# Antibody Fv replacements against a winged helix-turn-helix regulator

The target is a winged helix-turn-helix transcriptional regulator from Absicoccus.

Target sequence: MVVHMRTIQRINQINDEINCLYHAASTKMGLADSEMMILYLLHDHEKLSQSDIIQRTGMTKQTVNSAIRRMEKGGWIHLGKRTQHRRIISLTLLGKQVLQQVLGPFIQAEEKIFDDWSQEEINLFLKLNCRYRDQLRHIVDHLSSERR

Starting Fv, with heavy (HC) and light (LC) chains each numbered sequentially: VH: QVQLQQSDAELVKPGASVKISCKASGYSAILLRSHWAKQKPEQGLEWIGYIIILWGEIKYNEKFKGKATLTADKSSSTAYMQLNSLTSEDSAVYFCKRGLAGHWGQGTTLTVSS VL: DIQMTQSPASLSVSVGETVTITCRASENIDDELAWYQQKQGKSPQLLVYAADKLEDGVPSRFSGSGSGTQYSLKINSLQSEDFGSYYCQHYYKDPHTFGGGTRLEIK

Folding the sequences together gives this model.
């Protein structure tokens, strides 16, 4: 019983399974998905604005705002003074502890996925994902054009 | 999002000890600082200290060192405060809170009476 | 320790009036200040955090302001449900001290 699936269907199935795994990870760590995503970004980028978070994650403005308010009241982040329509988000001491001791082990384990991959495999994976992203961007950009 | 439930009111004799509990539910509850405060009848609020349940990190207001002992149970997301060598000065309502700013528990009334 | 000086200690006011309560910190607390409302026999309820951010569900007649060492809570067009006690608290460093409170009474 072999079902012939389009390439996009196969990709979407894999992406759905990966997203379910990340959600399971956040649940086990005791973090909301939005909190995990923001902490993950702050691991990679010491200081971010709210708009940086929206742009990099694709989360809605409402979801990001709600998470930021919870994290500020919880004592995990500081919001700086508004300058030129931006507030810079940074970790408190407690936020650094949560990042390093709760999320950090997951990030370290996640990177070990590639330990058994050759550099050639990693480079090809990155190259093919970048090509797919760029071609999808082109399609999306033309949707906006045609609707005007 | 964090909901708090404190233990019931206590009536105790001078010199006794009491242990007050604060159970939380919701995301991130064990990752937040669990704060305690004291309020005597018709008086203001005093900060006692905090514990972080996940790691057991504790800070006390100097006034309450030796009087209060903070502990926690990670599996139940419960913070505890034990008050020792009770006197009438310890009669108060005790509140817990999770995070820097937010919702306080309903309070636990302690009455120390001979 | 950072001392929080809250004034006035009490007020008698009528419904519809505008009220301002102030807190002075003995040193800079960098906007790390919350305002709480406490009705008799109840727990404190958050009104404002980070000096000027209104908590969800709190009526817009409440507002916070200030910076550095000087902070205020303003209640426009006071309503009957607003009577009770009000406290500021900083969370800038340990210990997280409270202001002495303001009792707001109807007259």
């Amino acid at each position: 019983m072999v079902v012939h699936m389009r390439t996009i269907q196969r990709i979407n199935q894999i992406n759905d399974e990966i997203n379910c795994l990340y959600h399971a990870a956040s649940t086990k760590m005791g973090l909301a998905d939005s909190e995990m995503m923001i902490l993950y970004l702050l691991h990679d980028h010491e200081k971010l604005s709210q708009s940086d978070i929206i742009q990099r994650t694709g989360m809605t403005k409402q979801t990001v705002n709600s998470a930021i308010r919870r994290m500020e009241k919880g004592g995990w982040i500081h919001l700086g003074k508004r300058t030129q329509h931006r507030r810079i988000i940074s970790l408190t001491l407690l936020g650094k502890q949560v990042l390093q001791q709760v999320l950090g082990p997951f990030i370290q384990a996640e990177e070990k996925i590639f330990d058994d991959w050759s550099q050639e495999e990693i480079n090809l994976f990155l190259k093919l994902n970048c090509r797919y992203r760029d071609q999808l961007r082109h399609i999306v950009d033309h949707l906006s054009s045609e609707r005007r | 999002q964090v909901q708090l439930q404190q233990s019931d009111a206590e009536l105790v004799k001078p010199g006794a000890s009491v242990k007050i509990s604060c159970k939380a539910s919701g995301y991130s509850a064990i990752l937040l600082r669990s704060h305690w405060a004291k309020q005597k009848p018709e008086q203001g609020l005093e900060w006692i200290g905090y514990i972080i349940i996940l790691w057991g990190e504790i800070k006390y207001n100097e006034k309450f060192k030796g009087k209060a002992t903070l502990t926690a149970d990670k599996s139940s997301s419960t913070a505890y405060m034990q008050l020792n060598s009770l006197t009438s000065e310890d009669s108060a309502v005790y509140f817990c809170k999770r995070g820097l700013a937010g919702h306080w528990g309903q309070g636990t009334t302690l009455t120390v009476s001979s | 320790d950072i001392q929080m000086t809250q004034s006035p200690a009490s007020l008698s006011v009528s419904v519809g009036e505008t009220v301002t309560i102030t807190c002075r910190a003995s040193e800079n607390i960098d906007d790390e200040l919350a305002w709480y409302q406490q009705k008799q026999g109840k727990s404190p309820q958050l009104l404002v955090y980070a000096a000027d951010k209104l908590e969800d569900g709190v009526p817009s007649r409440f507002s916070g302001s200030g910076s550095g060492t000087q902070y205020s809570l303003k209640i426009n067009s006071l309503q009957s449900e607003d009577f009770g006690s009000y406290y500021c608290q900083h969370y800038y460093k340990d210990p997280h001290t409270f202001g002495g409170g303001t009792r707001l009474e109807i007259k």

Every structure and binding outcome here is a computational prediction, not a measurement.

## HC L32R + LC D56G

HC Leu32 rests against target Gly74 and Trp76, while LC Asp56 forms a salt bridge with target Arg69. With arginine and glycine in their places, the mutant ranks far worse than the start and has no reliable pose. Putting charge on a nonpolar patch and deleting an ion pair could both contribute.

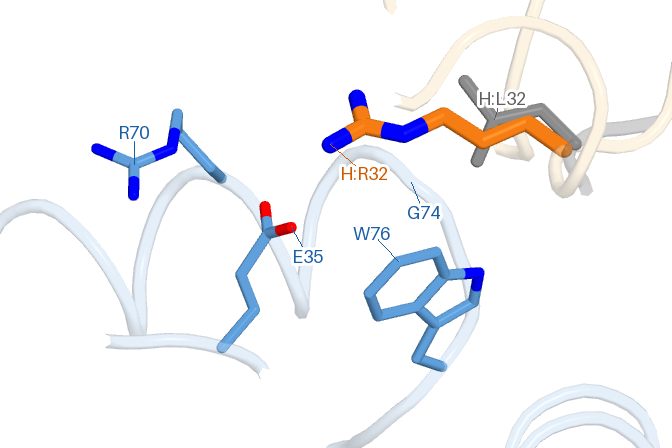
HC L32R near target Gly74 and Trp76, with the old side chain gray, the new one orange and target residues blue. In every panel, a dashed line is a polar contact in that particular model; some don't hold up in repeat predictions, and the text doesn't count them.

## HC S28F + HC G99L

HC Ser28 hydrogen-bonds to target Gly30 and Glu35 and touches Trp76; HC Gly99 grazes target Lys73 and Gly74. Enlarging both is predicted to be very harmful. No convincing complex emerges, perhaps because the extra bulk does not fit or because phenylalanine lacks serine's hydroxyl.

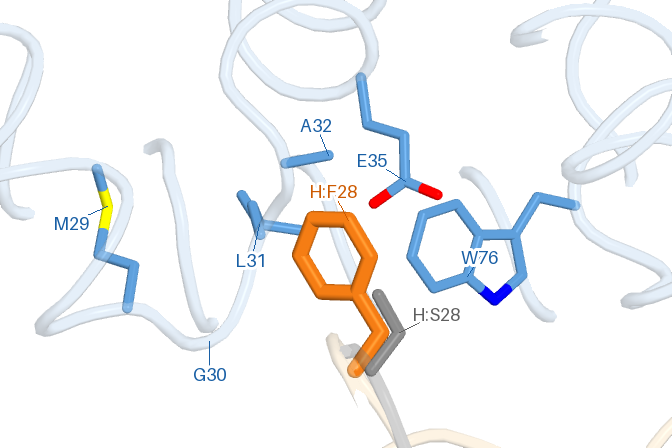
HC S28F, overlaid on the earlier pose, near target Gly30, Glu35 and Trp76.

## HC A101Y

Tyrosine replaces HC Ala101, whose backbone hydrogen-bonds to that of target Lys73. This mutant underperforms badly in silico. Its placement is uncertain, but a large ring plausibly prevents the backbones from approaching closely.

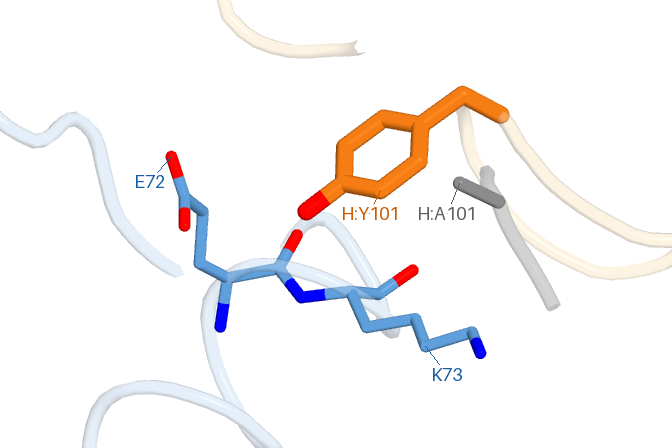
HC A101Y beside target Glu72 and Lys73.

## HC L100N

HC Leu100, here changed to asparagine, also bonds backbone to backbone with target Lys73 and leans on Gly75. The mutant ranks better and replaces the start as the working design. Asn100 keeps the hydrogen bond but loses the Gly75 packing in this model, so the contacts do not explain the gain. A polar side chain may simply suit this backbone-rich spot.

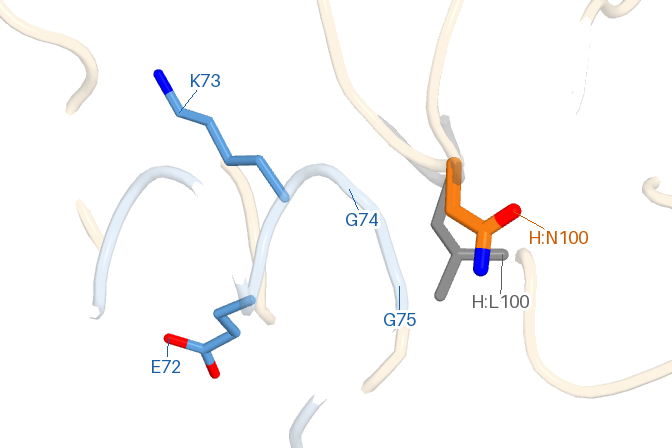
HC L100N alongside target Lys73, Gly74 and Gly75.

## HC R33Y + HC I52L

HC Arg33 lies against target Leu94, which HC Ile52 only just reaches. With tyrosine and leucine, the modelled interface improves, and both replacements are kept.

Both new side chains pack against Leu94, suggesting a better hydrophobic fit, though their separate effects are unknown. Elsewhere, HC Tyr27 picks up packing with target Leu31, HC Leu31 gains a backbone hydrogen bond to target Trp76, and LC Asp52 forms a salt bridge with target Arg87.

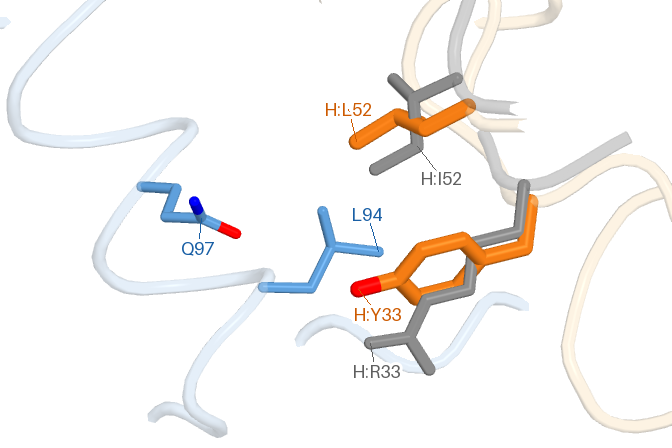
HC R33Y + HC I52L near target Leu94 and Gln97.

## HC Y33V + LC E55R

HC Tyr33 covers target Leu94, and LC Glu55 pairs with target Lys73. Changing them to valine and arginine is expected to reduce affinity sharply, and no dependable pose results. Valine may fall short of Leu94, while arginine would probably repel the lysine.

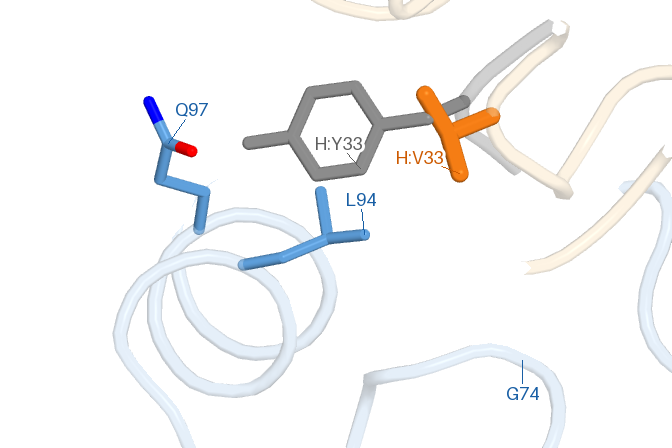
HC Y33V, overlaid on the earlier pose, near target Gly74, Leu94 and Gln97.

## HC E57H + HC N100L

Histidine replaces HC Glu57, now in marginal contact with target Gln97, and leucine returns in place of HC Asn100, now contacting target Lys73 and Gly75. The mutant ranks worse than the working design.

The replaced positions keep their contacts, but HC Ala101 stops packing against Lys73 and LC Asp52 loses its bridge to target Arg87. This fits the earlier preference for Asn100, although histidine may share the blame.

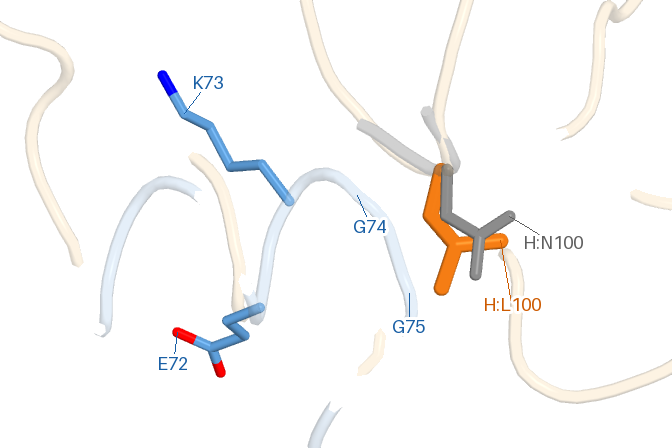
HC N100L beside target Lys73 and Gly75.

## HC N100D + HC A101I

HC Asn100 and Ala101, both bonded to the backbone of target Lys73, become aspartate and isoleucine. The modelled interface deteriorates greatly.

The backbone bonds survive, Ile101 packs against target Glu72 and Lys73, and HC Tyr27 gains a hydrogen bond to the target Leu31 backbone. However, HC Leu31 loses its packing with target Leu31 and Val98, and LC Tyr49 loses its hydrogen bond to target Arg69. Added bulk or charge may shift the Fv, trading distant contacts for local ones.

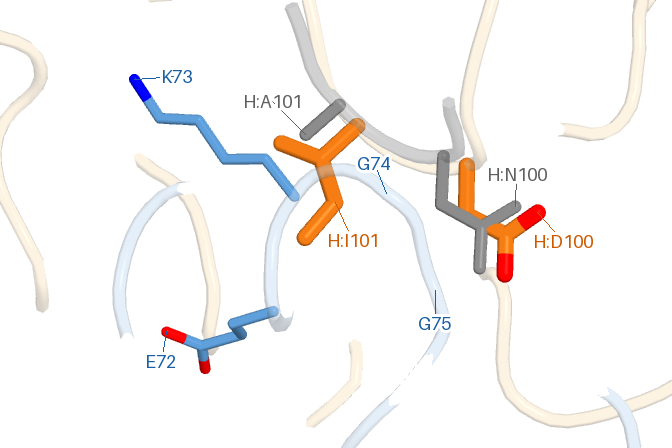
HC N100D + HC A101I along target Glu72 through Gly75.

## HC L31G

Glycine replaces HC Leu31, which nestles among target Leu31, Trp76 and Val98 and makes a backbone hydrogen bond to Trp76. The predicted harm is large, leaving no trustworthy pose. Lost hydrophobic packing is a likely cause, possibly compounded by a floppier loop.

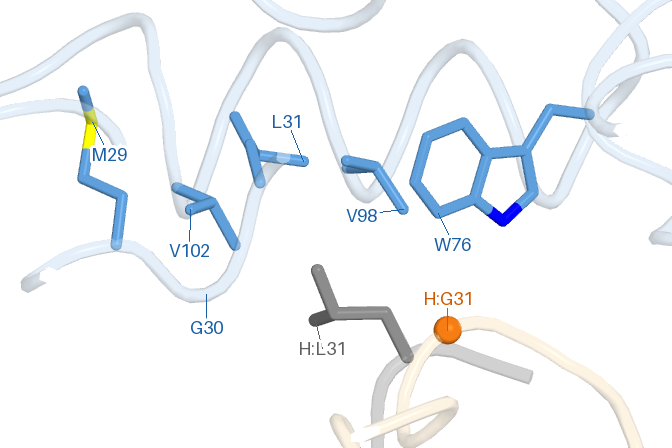
HC L31G, overlaid on the earlier pose, near target Leu31, Trp76 and Val98.

## LC Y49H + LC E55G

LC Tyr49, a framework residue, hydrogen-bonds to target Arg69 and lies across Arg69, Glu72 and Lys73; LC Glu55 pairs with that lysine. With histidine and glycine there, the mutant ranks far worse and cannot be placed reliably. A smaller ring and a missing carboxylate probably match this charged helix less well.

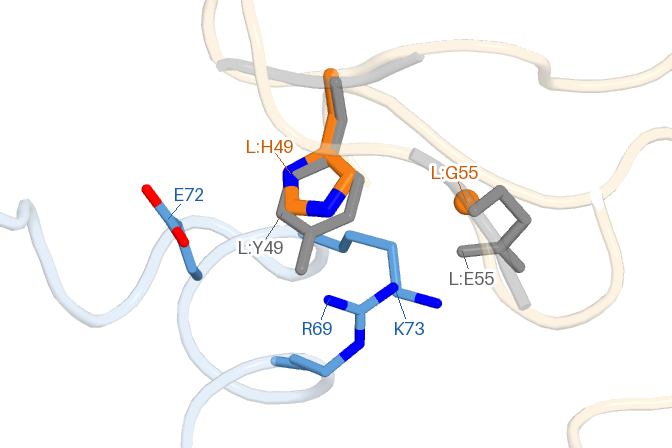
LC Y49H + LC E55G, overlaid on the earlier pose, facing target Arg69, Glu72 and Lys73.

## HC N100L + LC D56M

Leucine replaces HC Asn100 at target Lys73 and Gly75, and methionine replaces LC Asp56, the ionic partner of target Arg69. In silico the pair underperforms severely, with no clear binding mode. Leu100 gave a defined pose in other designs, so suspicion falls on the lost salt bridge, though that change is not isolated.

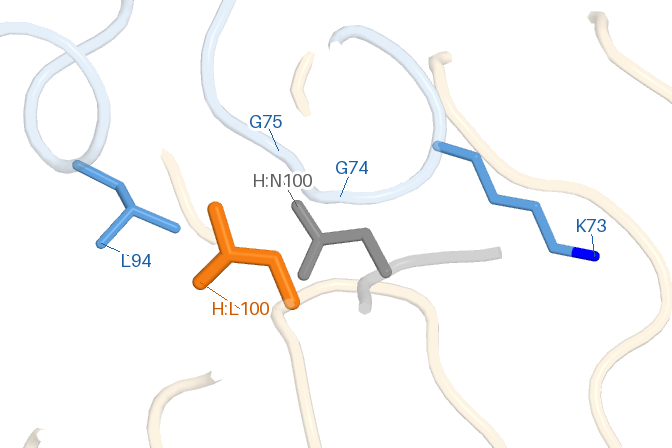
HC N100L near target Lys73, Gly75 and Leu94.

## HC L52M

HC Leu52, packed against target Leu94, becomes methionine. The replacement is expected to reduce affinity greatly, and the pose becomes uncertain. No contacts are available to explain so large an effect; leucine's shape may matter beyond its hydrophobicity.

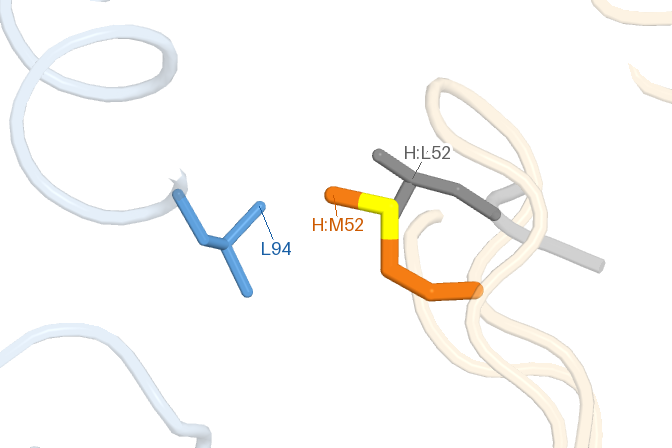
HC L52M next to target Leu94.

## HC L54Y + LC E55D

Tyrosine replaces HC Leu54, which skims target Val102, and aspartate replaces LC Glu55, the partner of target Lys73. This mutant outperforms the working design in silico, and both replacements carry forward.

Tyr54 packs against Val102 and Asp55 preserves the salt bridge, while HC Tyr27 loses its packing with target Leu31. The ring's greater reach, the shorter acid or both could account for the gain.

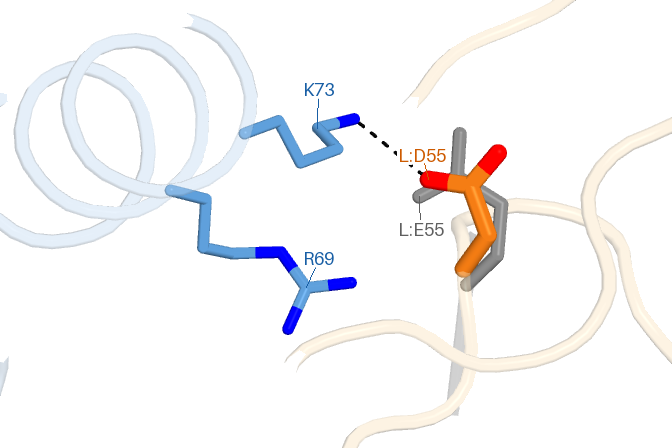
LC E55D near target Arg69 and Lys73.

## HC L31K + LC D30Y

HC Leu31 packs and hydrogen-bonds with target Trp76, whereas LC Asp30 hardly reaches target His78. Introducing lysine and tyrosine is predicted to be strongly harmful, and the complex is left unresolved. Together with the glycine result, this suggests HC position 31 needs a nonpolar side chain, though the tyrosine may also contribute.

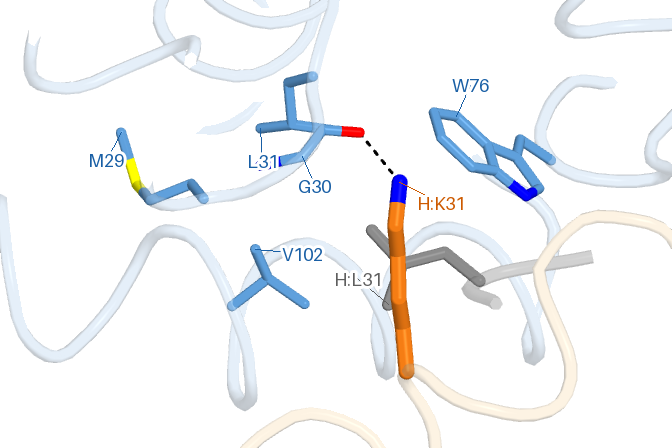
HC L31K near target Leu31, Trp76 and Val102.

## HC S28R + HC Y54D

HC Ser28 now only brushes target Gly30, and HC Tyr54 sits on target Val102. The arginine and aspartate mutant ranks much worse, without a credible pose. Aspartate is probably a poor partner for valine, and arginine may crowd the site.

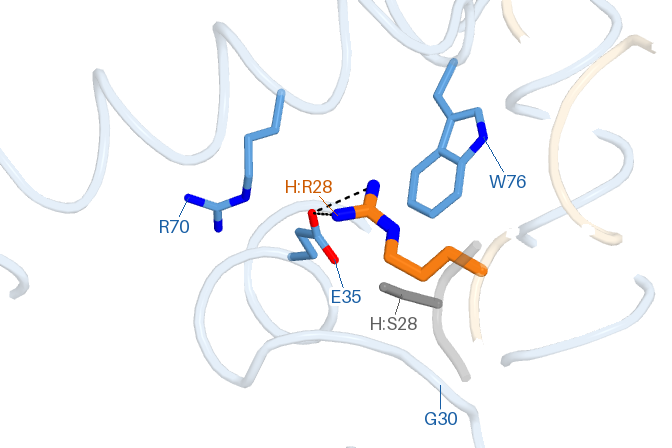
HC S28R near target Gly30, Glu35 and Trp76.

## HC Y27K + HC L32P

Lysine replaces HC Tyr27, at the edge of target Gly30, and proline replaces HC Leu32, which lies on target Gly74 and Trp76. Predicted binding suffers heavily, and no firm pose is found. Proline could distort the loop as well as remove packing, but the lysine's share is unknown.

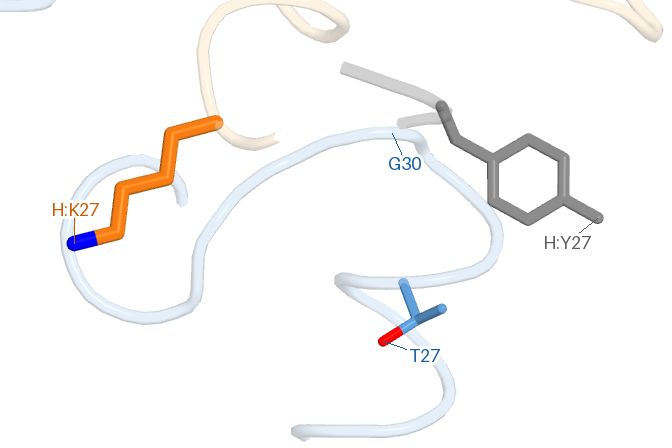
HC Y27K, overlaid on the earlier pose, near target Thr27 and Gly30.

## HC R33Y + HC I52L + HC L54Y + HC L100N + LC E55D

The best design carries these replacements, ranks far better than the start and has a confidently predicted interface.

Final sequence: VH: QVQLQQSDAELVKPGASVKISCKASGYSAILLYSHWAKQKPEQGLEWIGYILIYWGEIKYNEKFKGKATLTADKSSSTAYMQLNSLTSEDSAVYFCKRGNAGHWGQGTTLTVSS VL: DIQMTQSPASLSVSVGETVTITCRASENIDDELAWYQQKQGKSPQLLVYAADKLDDGVPSRFSGSGSGTQYSLKINSLQSEDFGSYYCQHYYKDPHTFGGGTRLEIK

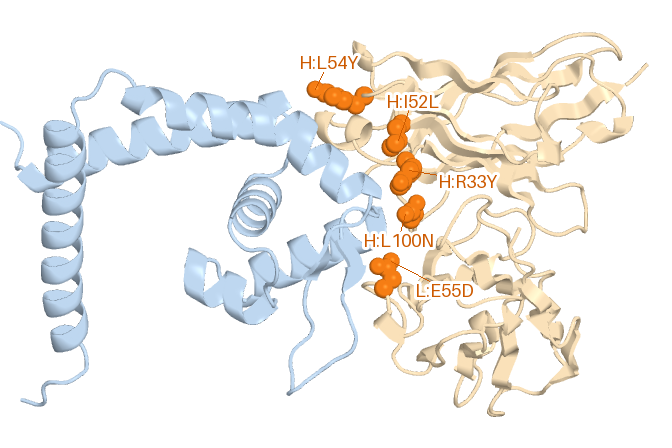
The whole final complex, with the target pale blue, the binder pale orange and side chains that differ from the start as orange spheres.

## What this target wants

The predictions favor nonpolar heavy-chain packing: HC Leu31 and Leu32 on target Trp76, HC Tyr33 and Leu52 on target Leu94, and HC Tyr54 on target Val102. HC Trp55, never varied, spans target Leu94, Gln97 and Val98 and hydrogen-bonds to Gln101. Along the target Lys73 backbone, they prefer neutral, polar Asn100 and small Ala101 in the HC.

On the light chain, the models favor acids at LC 55 and 56 facing target Lys73 and Arg69, with LC Tyr49 across that helix and LC Lys53 paired with target Glu72.

They argue against charges on the hydrophobic patches, bulk at HC 101, and removing or reversing those light-chain acids, although much of this evidence comes from paired replacements. The clearest warnings are HC L31G, HC L52M and HC A101Y, each predicted to be very harmful alone.